The target is a 2Fe-2S ferredoxin-type domain-containing protein from Acidobacteriota: MFATPPAEIFEPYERLIPIEVLGRVVYVPENNVILRGFQFLDMEGISYGDFCWNGDCTNCQIRYFRPGEDRERPALSCRIRVREGMRIVGLSPHIRLRCLSGSEPPSSLTAASG

The starting antibody Fv, with heavy (H:) and light (L:) chains each numbered sequentially: VH: QVQLVQSGAEVKKPGASVKVSCKASGYTFTDYYINWMRQAPGQGLEWMGWINTKSGSTTYADKFQGRVTFTLDTSISTAYMELSRLRSDDTAVYYCARENQSRGLIFDYWGQGTLVTVSS VL: DVVMTQSPLSLPVTLGQPASISCRSSQSLLVMDGNNYLHWYLQKPGQSPQLLIYLASKRASGVPDRFSGSGSGTDFTLKISRVEAEDVGVYYCMQILIRPATFGQGTKLEIK

Every structure and outcome described here is a computed prediction, not a measurement.

## Step 1: H:N52H

H:N52, in CDR-H2, only grazes the target's E84 (target residues carry no prefix). Against the starting design, the H:N52H variant loses on predicted affinity. It cannot be placed reliably on the target, but a ring may fit less easily beside E84 than a small amide.

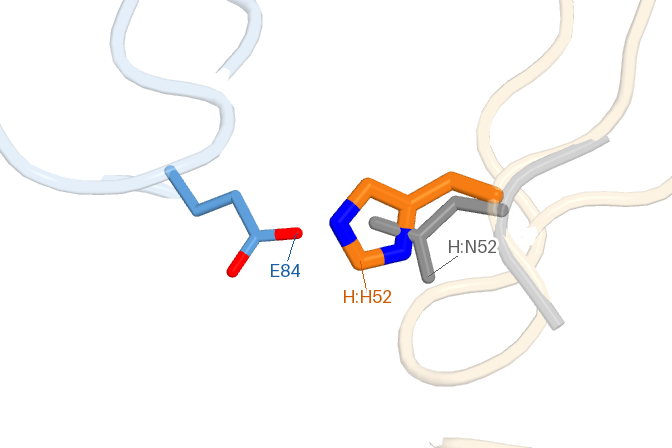
H:N52H beside target E84, with the old side chain gray, the new one orange and the target blue. These views use one predicted model apiece and draw its polar contacts as dashes; a bond that most other predictions lack is treated as absent in the text.

## Step 2: H:Y33H and L:L97E

H:Y33, in CDR-H1, rests against P18 and E84 and hydrogen-bonds to E84. L:L97, in CDR-L3, brushes V26 and Y27. With the start as the baseline, the pair sharply lowers predicted affinity. No dependable structure emerges. Histidine's shorter reach or a charge beside nonpolar V26 could be responsible.

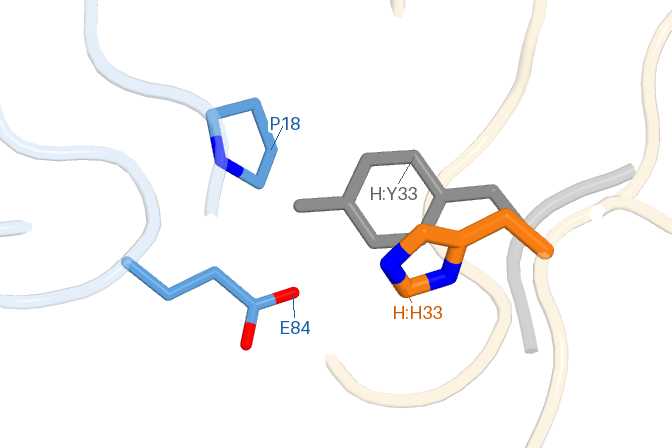
H:Y33H overlaid on the earlier pose, with target P18 and E84.

## Step 3: H:Q101R and H:S102R

In CDR-H3, H:Q101 hydrogen-bonds to R15, pairs backbones with L16 and lies against Y27, while H:S102 skims E14 and R15. Predicted binding shows a large loss relative to the start. The new contacts are uncertain. Two arginines may bring too much bulk and positive charge near R15, though their effects cannot be separated.

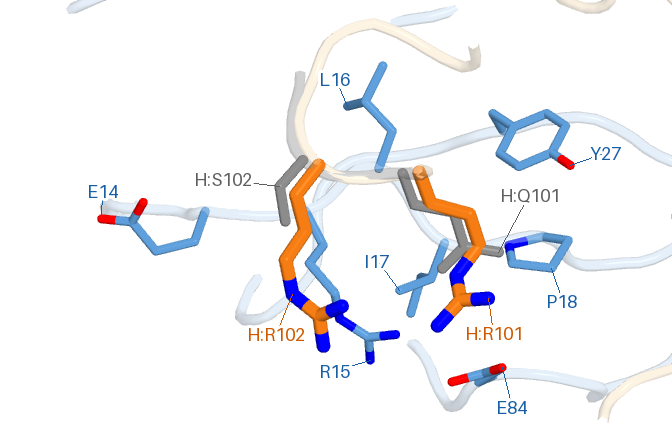
H:Q101R and H:S102R overlaid on the earlier pose, near target E14, R15, L16 and Y27.

## Step 4: H:Y33G

This mutation removes the ring that meets P18 and E84. The prediction: a much worse binder. Although its position on the target is unresolved, losing both packing surface and a hydrogen-bonding hydroxyl is the likely cause.

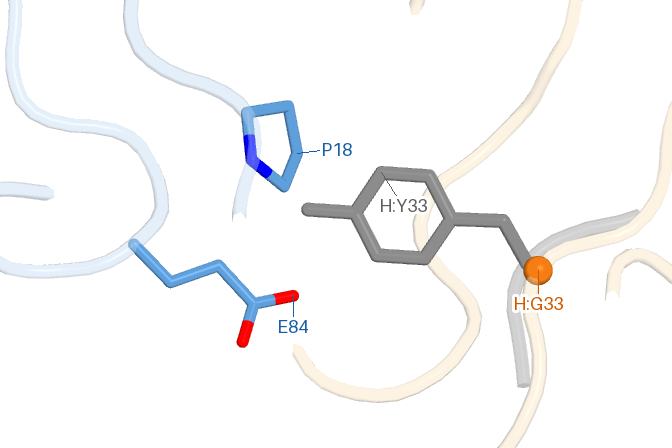
H:Y33G overlaid on the earlier pose, with target P18 and E84.

## Step 5: L:D33L and L:I98W

L:D33, in CDR-L1, lightly touches Y13, as L:I98, in CDR-L3, does R24. With both mutations, modelled binding drops steeply. No reliable complex results, and such faint original contacts do not explain the loss.

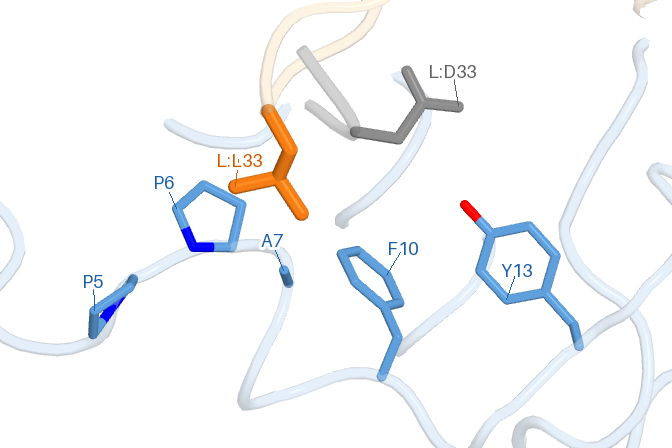
L:D33L overlaid on the earlier pose, near target P6, F10 and Y13.

## Step 6: L:D33E and L:R99K

Both mutations conserve charge. L:D33 sits at the edge of Y13. L:R99, in CDR-L3, pairs backbones with V25, leans on V25 and Y27, and hydrogen-bonds to Y27. Against the start, the variant loses heavily on predicted affinity. Its contacts are unclear, but charge alone seems insufficient at one or both positions.

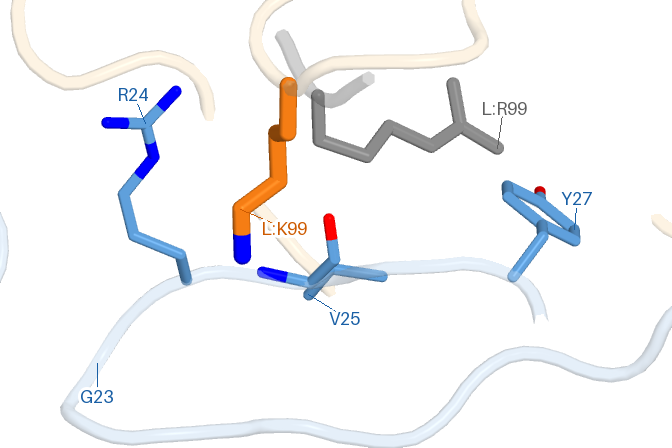
L:R99K overlaid on the earlier pose, near target R24, V25 and Y27.

## Step 7: H:Y33N

A small amide replaces the tyrosine that spans P18 and E84. With the start as the baseline, H:Y33N greatly lowers expected affinity. The variant finds no convincing placement. Asparagine can donate a hydrogen bond, but probably lacks tyrosine's reach and broad face.

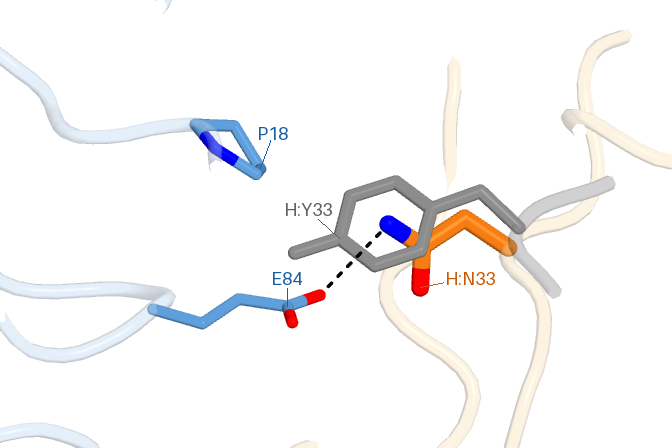
H:Y33N with target P18 and E84.

## Step 8: L:M32G

L:M32, in CDR-L1, lies against P6 and M43, and glycine removes its side chain. The predicted result is a large gain in binding, making this the best design so far.

L:G32 forms a backbone-to-backbone hydrogen bond with F40. L:Y37 now also meets F40, and H:S102 bonds to the backbone of E14. Glycine's small size and flexibility probably let the loop settle closer to the helix bearing F40, outweighing the lost methionine contacts.

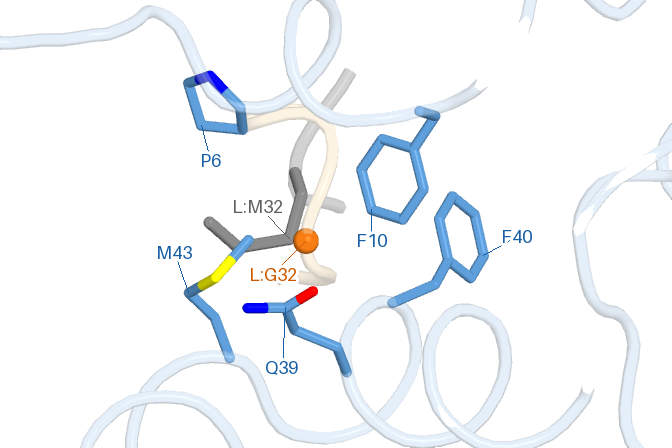
L:M32G among target P6, F40 and M43.

## Step 9: L:L97E and L:R99M

In the design carrying L:M32G, L:L97 pairs backbones with Y27, while L:R99 does so with V25 and also rests on it. The prediction for the double mutation: a far worse binder. No trustworthy structure shows why. Both variants containing L:L97E fare badly, suggesting that a carboxylate disturbs pairing with this target strand, but neither isolates it.

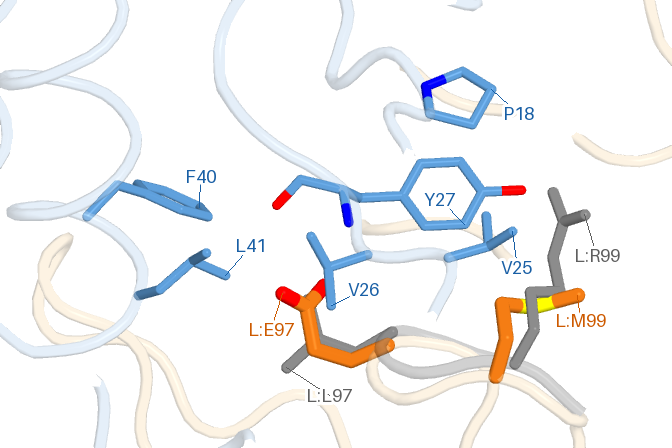
L:L97E and L:R99M overlaid on the earlier pose, near target V25, V26 and Y27.

## Step 10: L:I96G and L:R99L

L:I96, in CDR-L3, just reaches Y27, and L:R99 lies along V25. With both replaced, modelled binding rises, and the pair joins L:M32G in the best design so far.

L:G96 makes no lasting target contact. L:L99 keeps the backbone pairing with V25, adds a backbone hydrogen bond to R24 and covers both V25 and Y27. Elsewhere, H:W50 bonds to Y27, L:D33 bonds to Y13 and L:Q27 meets C99, while H:S102 releases E14 and H:L105 leaves L16. Leucine plausibly suits the nonpolar strand surface, although either mutation may contribute.

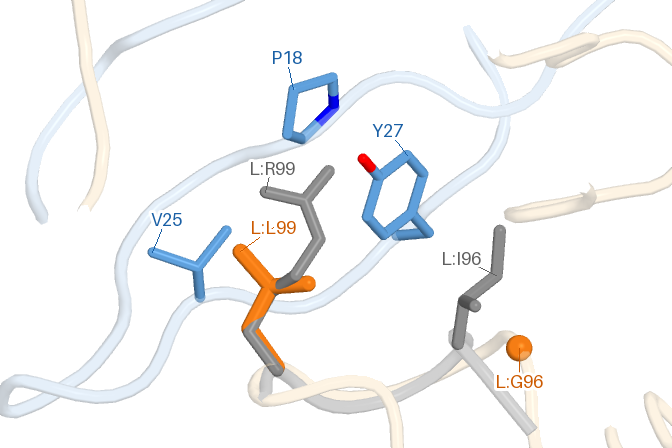
L:R99L and L:I96G with target P18, V25 and Y27.

## Step 11: H:Q101W

Tryptophan replaces the glutamine that bonds to R15 and the L16 backbone and touches Y27. Against the best design so far, the variant loses badly on predicted affinity. Its binding geometry is unresolved. The rigid indole is probably too large here, and it lacks glutamine's oxygen for accepting a hydrogen bond.

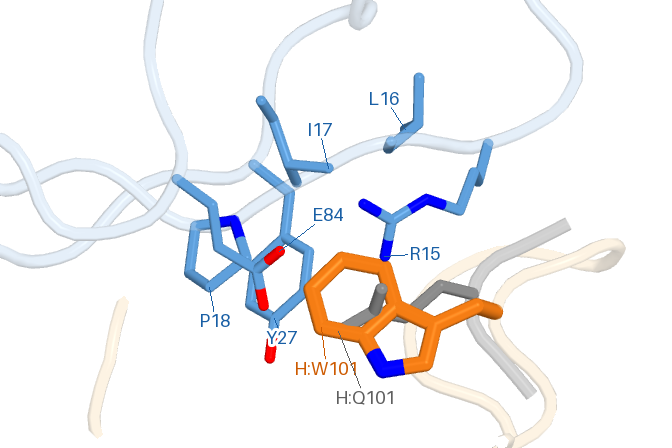
H:Q101W overlaid on the earlier pose, near target R15, L16 and Y27.

## Step 12: H:S102N

H:S102 has only glancing contact with E14 and R15. With the best design so far as the baseline, H:S102N strongly lowers computed affinity. The asparagine pairs backbones with L16, but H:E99 and H:Q101 both stop packing against Y27. The added bond may come with a shift of CDR-H3 that costs more than it returns.

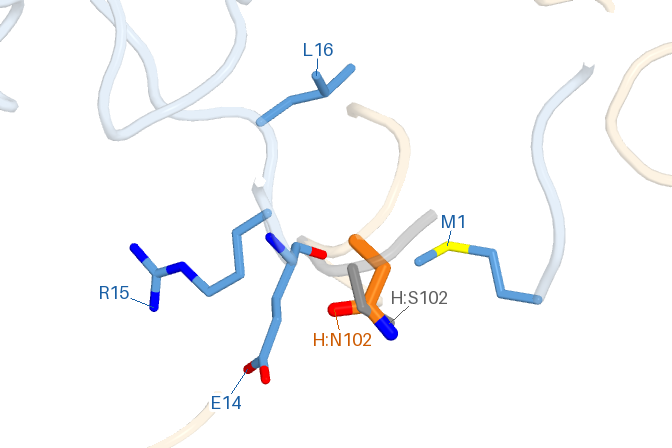
H:S102N near target E14, R15 and L16.

## Step 13: H:E99V and H:Q101E

H:E99, in CDR-H3, touches and hydrogen-bonds to Y27, while H:Q101 engages R15, L16 and Y27. Predicted binding shows a loss relative to the best design so far.

H:V99 has no persistent target contact. H:E101 forms a salt bridge with R15, but gives up L16 and Y27 and sits near the negatively charged E84. The lost contacts and that repulsion probably outweigh the new ion pair.

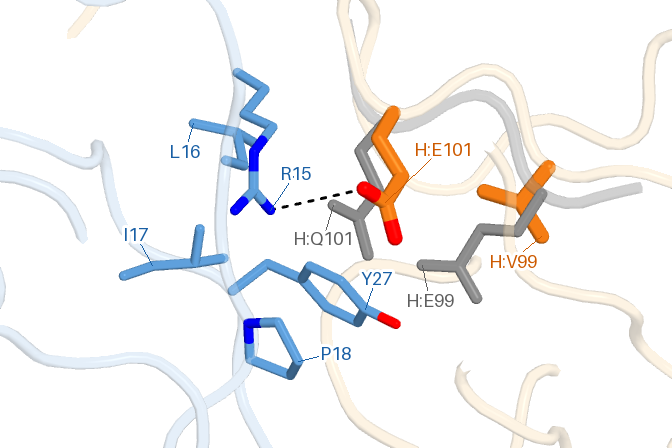
H:Q101E and H:E99V with target R15, L16 and Y27.

## Step 14: H:Y33G and L:L99H

H:Y33 holds P18 and E84, and L:L99 covers V25 and Y27. The prediction on replacing both: a much weaker binder than the best design so far.

H:G33 loses steady contact with the target. L:H99 retains the backbone bonds and V25 packing but leaves Y27. The hydrogen bonds from H:W50 to Y27 and H:Q101 to R15 also disappear, as does H:E99's packing against Y27. H:Y33G was costly alone in step 4 and may explain much of this, leaving histidine's share unknown.

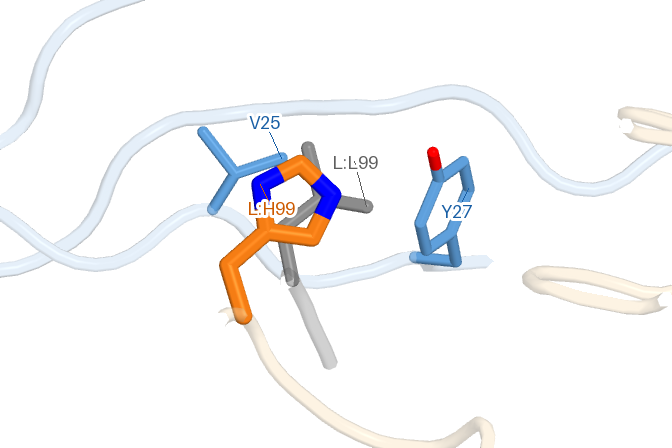
L:L99H with target V25 and Y27.

## Step 15: H:S102R and L:G96I

H:S102 skims E14 and R15, while L:G96, which has no steady target contact, reverts to isoleucine. Modelled binding rises above the best design so far, and both mutations are kept.

H:R102 forms a salt bridge with E14 and lies against R15 despite their like charges. L:I96 again grazes Y27. H:Q101 gains packing against R15 and H:L105 regains L16, while L:D33 loses its bond to Y13. The salt bridge is a plausible source of the gain, though isoleucine may help support the loops. The result also suggests that the loss in step 3 involved H:Q101R.

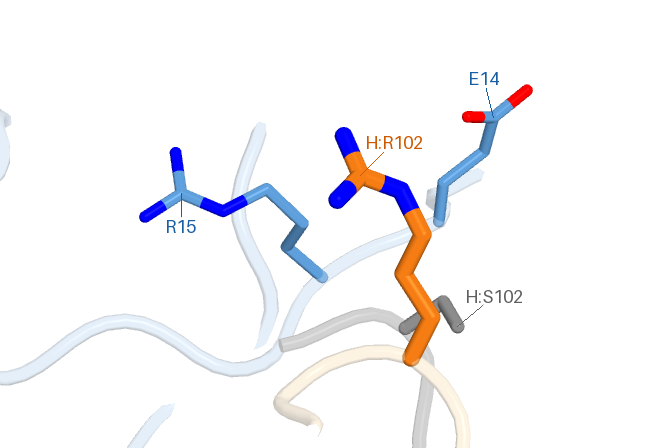
H:S102R with target E14 and R15.

## What the predictions favor

The best design overall comes from step 15. It carries H:S102R, L:M32G and L:R99L, has a confidently modelled interface, and is predicted to bind far better than the start: VH: QVQLVQSGAEVKKPGASVKVSCKASGYTFTDYYINWMRQAPGQGLEWMGWINTKSGSTTYADKFQGRVTFTLDTSISTAYMELSRLRSDDTAVYYCARENQRRGLIFDYWGQGTLVTVSS VL: DVVMTQSPLSLPVTLGQPASISCRSSQSLLVGDGNNYLHWYLQKPGQSPQLLIYLASKRASGVPDRFSGSGSGTDFTLKISRVEAEDVGVYYCMQILILPATFGQGTKLEIK

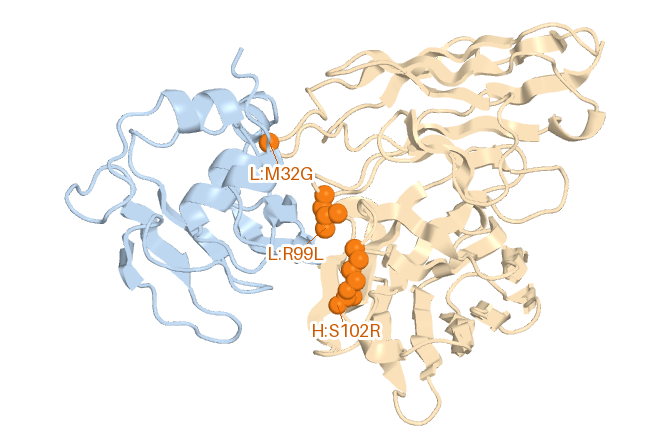
The final complex, with the target pale blue, the binder pale orange and side chains that differ from the start as orange spheres.

The predictions favor a binder that surrounds the target's Y27, with hydrogen bonds from H:W50 and H:E99 and packing from H:Q101, H:L105 and L:L99. The backbones of L:L97 and L:L99 pair with the same strand. Nearby, P18 and E84 prefer tyrosine at H:33, supported by a small amide at H:52.

On the flanks, glycine at L:32 appears to let CDR-L1 approach F40. Nonpolar leucine at L:99 and a long, positive arginine at H:102, facing E14, are also favored, though each gain came with a second mutation.

The predictions argue against shrinking H:Y33, putting bulky residues at H:101, or using histidine at H:52 or asparagine at H:102. Less directly, they disfavor an acid at L:97 and removal of the one at H:99. A new polar bond is not expected to pay if it costs contacts around Y27.